# Swapping side chains on a YbeY minibinder

The starting design is a 70-residue minibinder against the endoribonuclease YbeY from Prochlorococcus.

Target: MYQKDNASLQIDLVFKCNDFSNLSDPFLYQPGNLIFESSFWEEVLLCWINIILSEKNTSFPNFIFDKKIFSLSLQIINNNEISSINQKWMDKSGPTDVLSFPMISDEDTTKNLNFIELGDLFISLEMAFQQSLEFDHSIKKEMLWLASHGFLHLLGWEHNDDNELDNMLNFQEYLISKLD

Starting binder: MKRSKKKKKRSEKYKKNVLSVLDKLLDELEKTGDEEKSKIILKQIEFVENLLIEYIESGGYTPYYSYADF

Backbone model:
Amino acid sequence: MYQKDNASLQIDLVFKCNDFSNLSDPFLYQPGNLIFESSFWEEVLLCWINIILSEKNTSFPNFIFDKKIFSLSLQIINNNEISSINQKWMDKSGPTDVLSFPMISDEDTTKNLNFIELGDLFISLEMAFQQSLEFDHSIKKEMLWLASHGFLHLLGWEHNDDNELDNMLNFQEYLISKLD
Amino acid sequence: MKRSKKKKKRSEKYKKNVLSVLDKLLDELEKTGDEEKSKIILKQIEFVENLLIEYIESGGYTPYYSYADF
């Protein structure tokens, strides 16, 4: 029996990557550095949504499991830009590593449609670069950690205590391990 | 190392990583004859130097870290 389990799933990604001429790692700027390419992120997010929908983890709202098209934006920006967004929309000072602005809620406003708008992700490449040095791993790995965290939030995963945070972080590692 | 809310002492590995990036940038600056590339590399050196300054001024401790909550 042929099963076409997730062949029809789609990620509809609006990707923007700002100029990083002030970044400290020119070795990230190699031909084919994937973190700056929309196609890389489309493939990553498609991999993750396939896993999430097939495993039906109860940490997500039930209505996402009926959707086929998941729309979101991802912007890779600098510390000044993410600090401005953090101040304007969250009324918080200073830069941060990732911001997510979910459009979904406890109720499905697209009940009769097979698509959903997840919202927006912003990642500071400068903060990710510094954190990659702190955690002694690649900038690619750090960007994947930050993107996975924001993506789970856009899908409705919340962490209200340390156990929920631990579960989320473990699931992020699981998702990252499935790439390649 | 696990993500944490706690301020912690950065390892000597962090310092070595920052210095390694700075060394590579200085090498690239010496190799390039292109004025526009040199300006880019100089801005990158400034960013990495600020990481080292923060390390020194913090006594080698991390700031409080958490993923952003939304």

The binder's two helices lie against the target's Glu126–Asp136 stretch and its Leu23–Pro26 loop. Its N-terminal loop meets target Phe135 and Glu142, while its C-terminal tail reaches Leu99, His149 and His159. Every structure and outcome here is a computed prediction, with no laboratory measurement behind it.

Each mutant is made from the current lead, the best design so far, and compared with it. Swaps always name binder residues.

## Phe47 to Tyr, Leu51 to Thr, Tyr65 to Glu

Q: In helix 2, Phe47 contacts target Ser24, Glu126 and Phe129, and Leu51 contacts Phe129 and Gln130. The tail's Tyr65 touches Gln131 and hydrogen-bonds to Glu134. Are these swaps predicted to harm or help?

A: They are very harmful, leaving no reliable pose, and are dropped. Added polarity near target Phe129 may be responsible, but no swap is isolated.

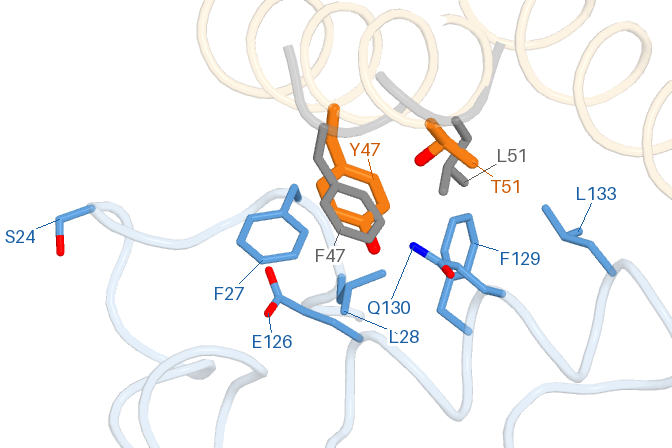
Phe47 to Tyr and Leu51 to Thr near target Glu126, Phe129 and Gln130, with old side chains gray, new ones orange and target residues blue. Throughout, dashed lines are the polar contacts of just the one model drawn; the discussion ignores those that don't recur across predictions.

## Phe70 to Tyr

Q: The last residue, Phe70, rests on target Leu99 and Ser100. Does Tyr raise, lower or preserve predicted binding?

A: It preserves it, and the lead stands. Tyr70 settles against target Met90 and Pro102, apparently trading one modest contact patch for another.

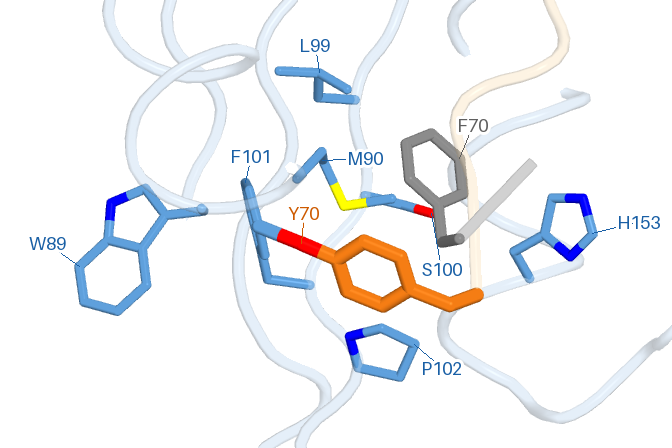
Phe70 to Tyr among target Met90, Leu99, Ser100 and Pro102.

## Glu28 to Ala

Q: Glu28, in helix 1, has no lasting target contact. Does Ala reduce predicted binding?

A: No, binding holds, and the lead is unchanged. Ala28 finds no partner either. Binder Val21 and Leu25 gain contacts while Gln44 loses some, perhaps evening out.

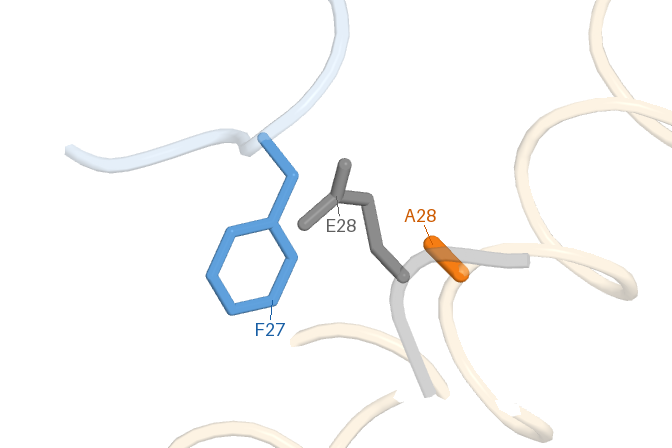
Glu28 to Ala near target Phe27.

## Tyr65 to Leu

Q: Tyr65 lies against target Gln131 and Glu134, hydrogen-bonding to the latter. Should a Leu mutant be expected to bind worse than the current lead?

A: No, about the same, so Tyr stays. Leu65 makes no consistent contact, suggesting that the ring and its hydrogen bond contribute little.

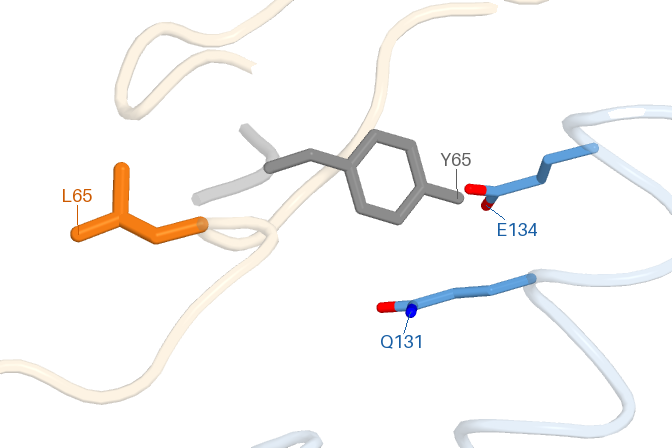
Tyr65 to Leu beside target Gln131 and Glu134.

## Asn17 to Tyr

Q: Asn17, in helix 1, touches target Leu133 and hydrogen-bonds to its backbone and to Asp136. Is Tyr harmful or helpful to the modelled complex?

A: Very harmful, and it is discarded. No convincing pose emerges. A bulky ring probably cannot reproduce the small amide's two hydrogen bonds.

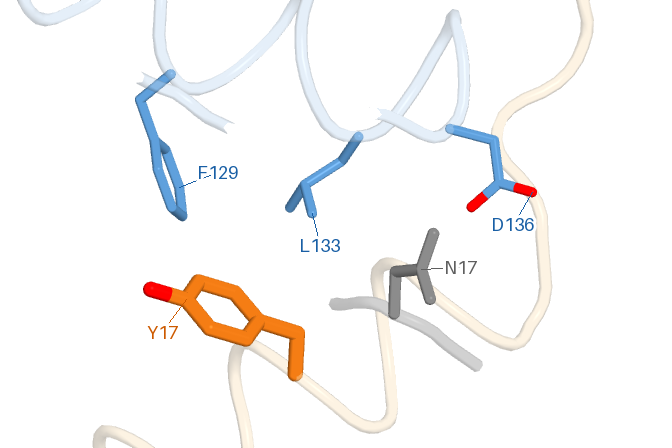
Asn17 to Tyr near target Phe129, Leu133 and Asp136.

## Tyr61 to Glu

Q: Tyr61 sits in the tail without a regular target partner. Indicate whether Glu raises, lowers or preserves predicted binding.

A: It preserves it, and the lead remains. Glu61 also stays clear of the target, which likely explains why the new charge matters little.

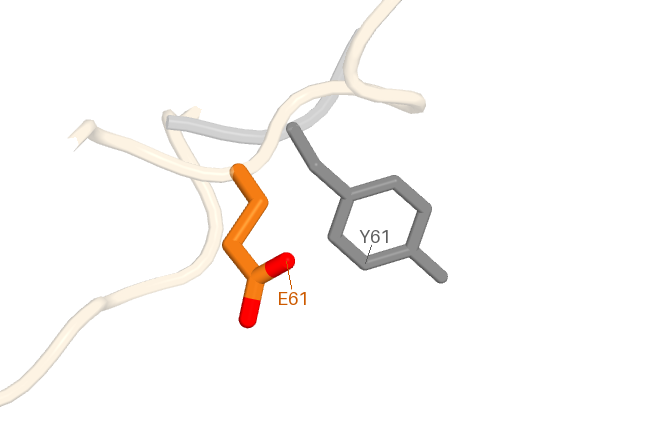
Tyr61 to Glu, with no target residue close enough to draw.

## Leu51 to Ala

Q: Leu51 presses on target Phe129 and Gln130 from helix 2. Does Ala reduce predicted binding?

A: Yes, greatly, so Leu stays. The mutant has no dependable pose. Ala suits a helix, so the likelier cause is the loss of Leu's hydrophobic bulk against the target.

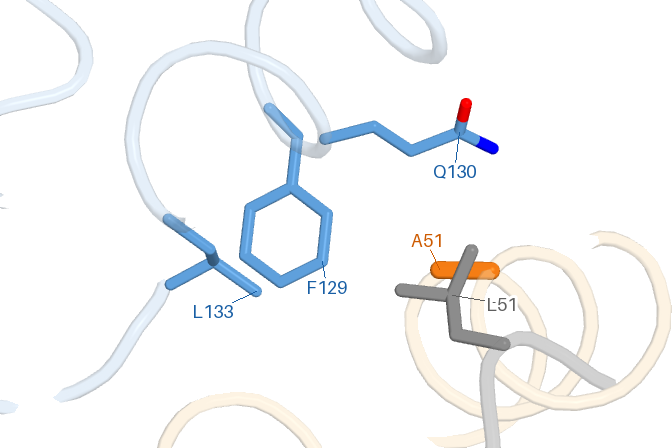
Leu51 to Ala beside target Phe129, Gln130 and Leu133.

## Leu25 to Ile, Lys43 to His, Phe47 to His

Q: Leu25, in helix 1, touches target Pro26. In helix 2, Lys43 grazes Asn22, and Phe47 contacts Ser24, Glu126 and Phe129. Would we expect this mutant to bind worse than the current lead?

A: Yes, far worse, and it is set aside. Its placement is uncertain. A smaller, more polar ring at 47 is one suspect, but the effects cannot be separated.

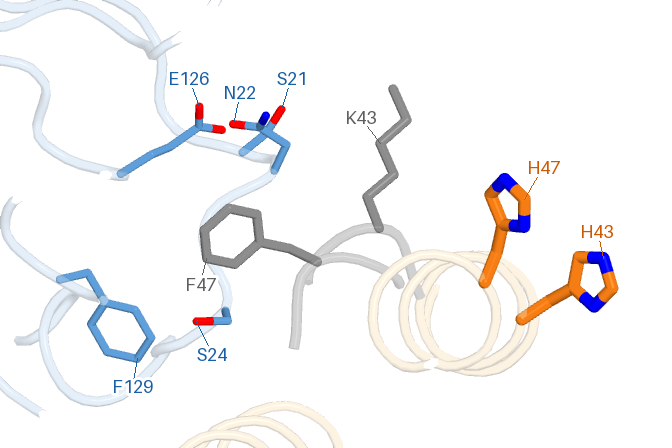
Phe47 to His and Lys43 to His, overlaid on the earlier pose near target Asn22, Ser24, Glu126 and Phe129.

## Phe47 to Arg

Q: Phe47 spans target Ser24, Glu126 and Phe129. Is Arg alone predicted to be harmful or helpful?

A: Harmful, so Phe stays. The binder shifts and Arg47 forms a salt bridge with target Glu126, which apparently cannot compensate for the lost aromatic packing.

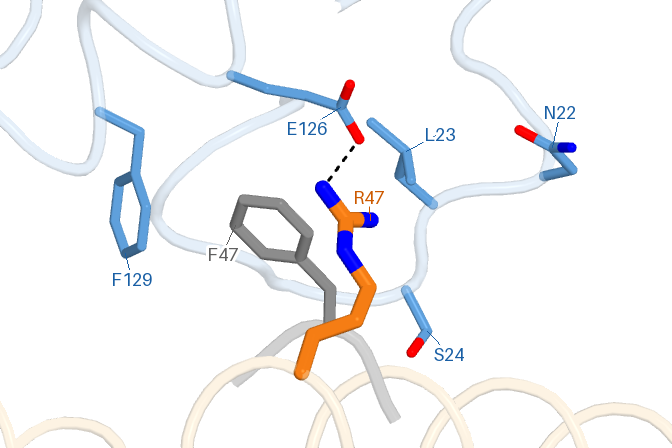
Phe47 to Arg near target Ser24, Glu126 and Phe129.

## Phe70 to Met

Q: Phe70 ends the tail against target Leu99 and Ser100. Does Met raise, lower or preserve modelled binding?

A: It preserves it, leaving the lead in place. Met70 touches target Met90 and Phe101 and makes a backbone hydrogen bond with Ser100, while binder Gln44 loses contacts. An aromatic ring seems unnecessary here.

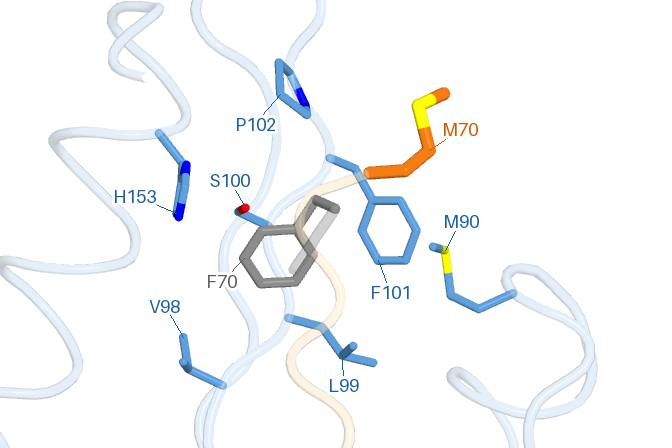
Phe70 to Met among target Met90, Ser100 and Phe101.

## Phe47 to Pro

Q: From within helix 2, Phe47 leans on target Ser24, Glu126 and Phe129. Does Pro reduce predicted binding?

A: Yes, and it is dropped. Pro47 keeps no steady contact, though binder Lys13 gains a salt bridge to target Asp136. Losing the ring probably costs packing, and proline may also strain the helix.

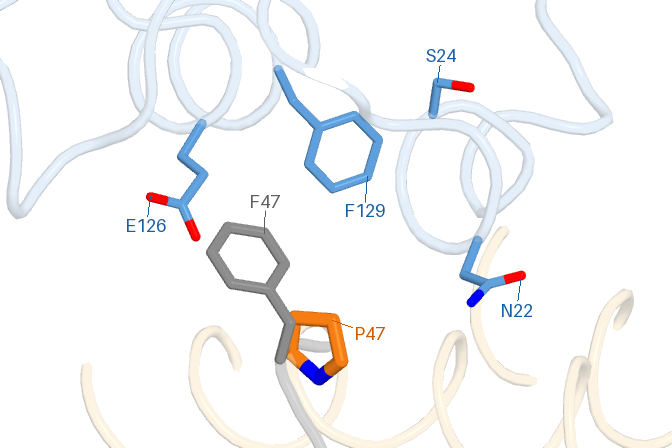
Phe47 to Pro near target Ser24, Glu126 and Phe129.

## Phe70 to Arg

Q: Phe70 contacts target Leu99 and Ser100. Is the Arg mutant expected to bind worse than the current lead?

A: No, it should bind better, and it becomes the current lead. The pose shifts, and Arg70 lies against target Phe135 and Trp145 with a salt bridge to Glu142. Aromatic rings beside an acid plausibly suit its flat, positive group. It takes over Phe135 and Glu142 from binder Arg3, while Tyr64, Tyr65 and Ser66 gain contacts with target Met127, Thr96 and Asp97, respectively.

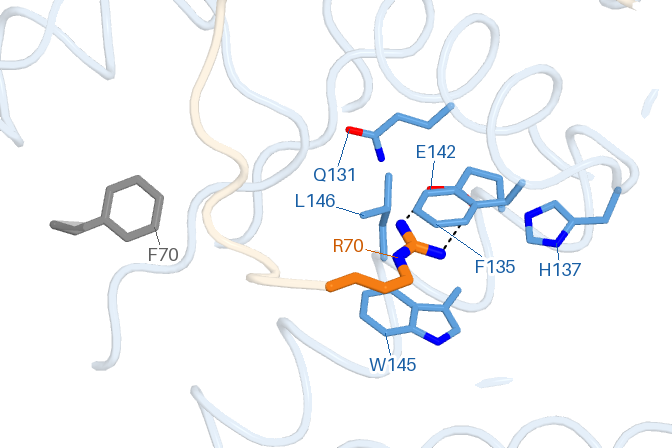
Phe70 to Arg near target Phe135, Glu142 and Trp145, with the earlier binder overlaid on the mutant's pose.

## Val48 to Lys

Q: Val48, in helix 2, only brushes target Phe129. Is Lys harmful or helpful to the predicted complex?

A: Very harmful, so Val stays. No trustworthy pose remains. Val's slight contact hardly explains this, but a long, charged side chain may disrupt the hydrophobic packing nearby.

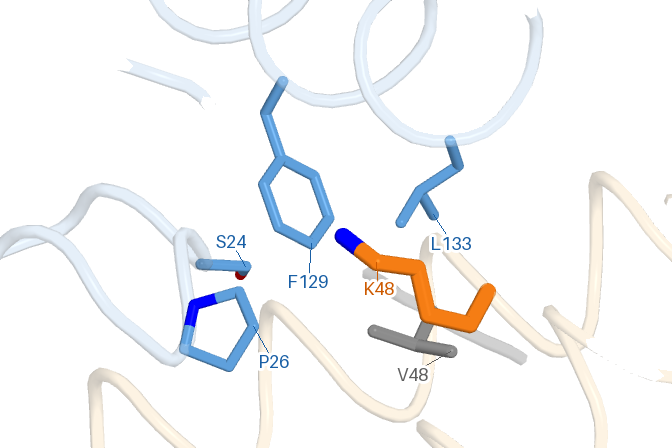
Val48 to Lys, overlaid on the earlier pose near target Pro26, Phe129 and Leu133.

## Tyr65 to Arg

Q: Tyr65 now hydrogen-bonds to target Thr96 through the backbone. Indicate whether Arg raises, lowers or preserves predicted binding.

A: It lowers it, and the lead stands. Arg65 pairs with target Glu134 in a shifted pose, while binder Tyr14, Tyr64 and Ala68 lose packing. The salt bridge may draw the tail out of a better arrangement.

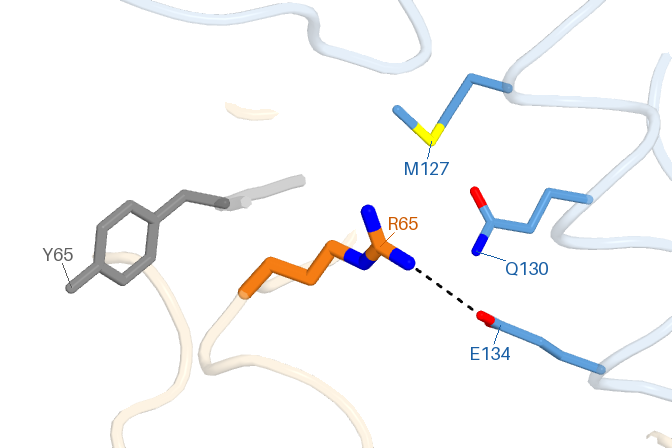
Tyr65 to Arg near target Met127, Gln130 and Glu134.

## Tyr67 to Glu

Q: The tail's Tyr67 now touches target Asn86, Met90, Lys92, Thr96 and Leu99. It hydrogen-bonds to Asn86 and, through the backbone, to Thr96 and Asp97. Does Glu reduce predicted binding?

A: No, binding holds, though Tyr remains in the lead. Glu67 keeps the backbone bonds, adds one to target His149 and forms a salt bridge with Lys92, probably offsetting the lost ring.

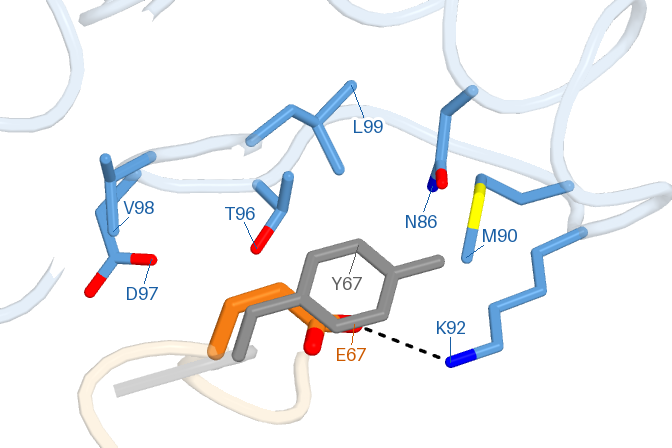
Tyr67 to Glu among target Asn86, Lys92, Thr96 and Asp97.

## Asn17 to Lys, Ala68 to Asp, Arg70 to Phe

Q: Asn17 hydrogen-bonds to target Leu133 and Asp136. In the tail, Ala68 touches Trp145 and His149, and Arg70 engages Phe135, Glu142 and Trp145. Should we expect weaker binding than the current lead's?

A: Yes, far weaker, and the mutant is dropped. The pose moves. Lys17 forms a salt bridge with target Asp136 but lacks the bond to Leu133's backbone, Asp68 has no stable partner, and Phe70 rests on Met90. Undoing Arg70 likely contributes, though all three swaps may matter.

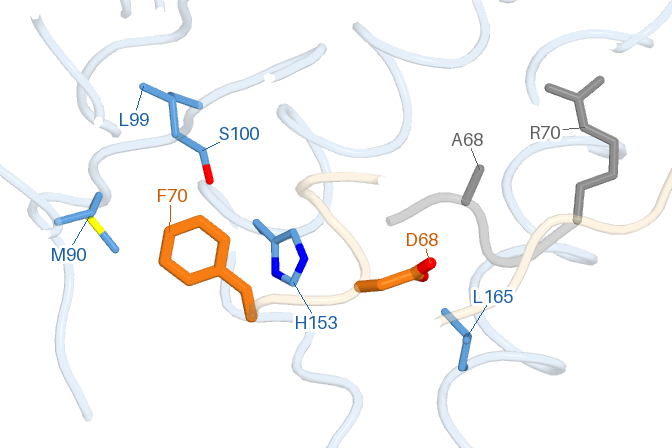
Arg70 to Phe and Ala68 to Asp near target Met90, Leu99 and Leu165, with the earlier binder overlaid on the mutant's pose.

## Lys8 to Arg

Q: Lys8, in the N-terminal loop, just reaches target Phe135. Is Arg predicted to harm or help?

A: It helps, and this mutant becomes the current lead. Arg8 lies on target Phe135, hydrogen-bonds to Gln131 and forms a salt bridge with Glu134. The charge is unchanged, so arginine's broader head and extra hydrogen-bond donors probably explain the gain.

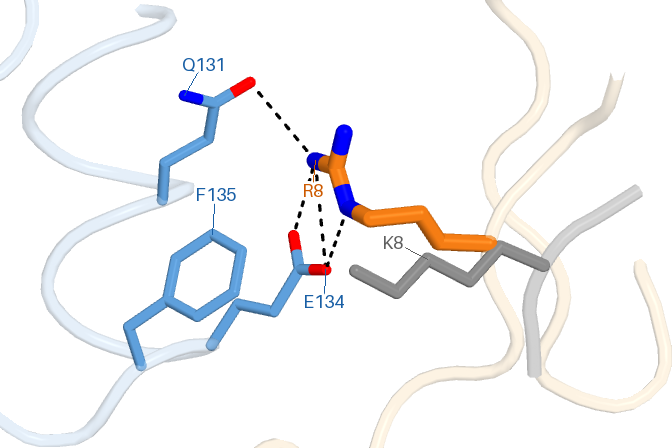
Lys8 to Arg beside target Gln131, Glu134 and Phe135.

## Arg10 to Leu, Gln44 to Asn, Tyr65 to Glu

Q: Arg10, in the N-terminal loop, rests on target Glu134. Gln44, in helix 2, contacts Leu23, Ser24 and Pro26, hydrogen-bonding to Leu23's backbone. Tyr65 has its backbone bond to Thr96. Do these swaps raise, lower or preserve predicted binding?

A: They raise it, and all three are carried forward. Leu10 still touches target Glu134, and Asn44 keeps its packing on Leu23 and Ser24. Glu65 retains the Thr96 bond and adds a salt bridge with Lys92. That pairing may help, but no swap can be credited alone.

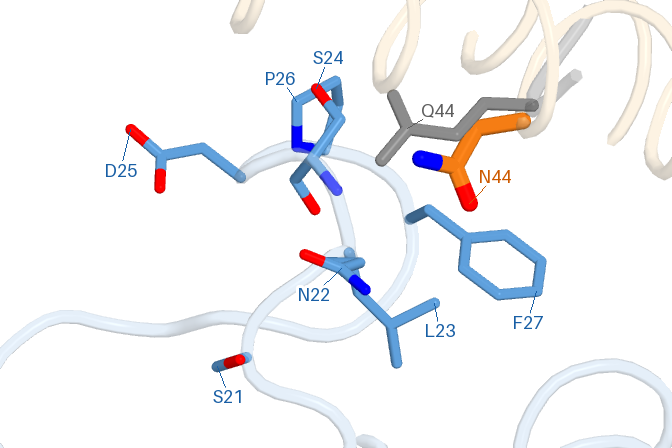
Gln44 to Asn beside target Leu23, Ser24 and Pro26.

## The final design

The best design overall carries Lys8 to Arg, Arg10 to Leu, Gln44 to Asn, Tyr65 to Glu and Phe70 to Arg. It is predicted to bind far better than the start, with a confidently modelled interface.

Final binder: MKRSKKKRKLSEKYKKNVLSVLDKLLDELEKTGDEEKSKIILKNIEFVENLLIEYIESGGYTPYESYADR

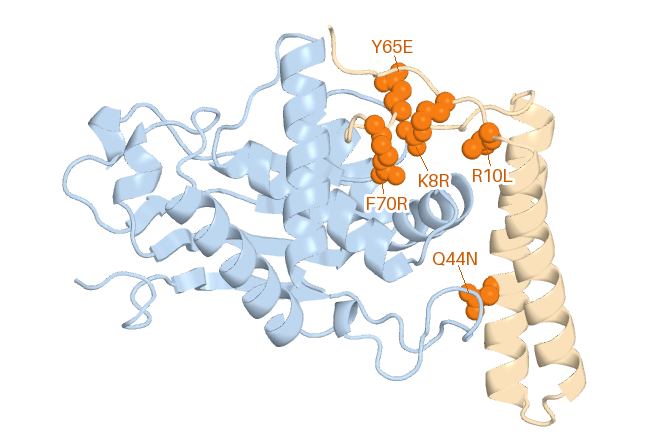
The final complex, with the target pale blue, the binder pale orange and side chains that differ from the start as orange spheres.

## What the predictions favor

The core of the interface lies around target Phe129, Gln130 and Leu133. Here the predictions favor substantial hydrophobic side chains, binder Phe47 and Leu51, with Val retained at 48. At binder position 17 they favor Asn, whose small amide bonds to both the target's Leu133 backbone and Asp136.

Arginine is favored where the target offers an acid beside aromatic rings: binder Arg70 at Glu142, Phe135 and Trp145, and Arg8 at Glu134 and Phe135. Binder positions 65 and 67 make backbone bonds to the target's Thr96–Asp97 loop, and either can present a Glu to Lys92, though neither Glu shows a gain by itself. Binder positions 28 and 61 tolerate the swaps tried.

The predictions argue against shrinking binder Leu51, a bulky ring at 17, Pro at 47 and Lys at 48. They also disfavor Arg at 47 or 65, where a new salt bridge comes with a shifted pose and lost packing.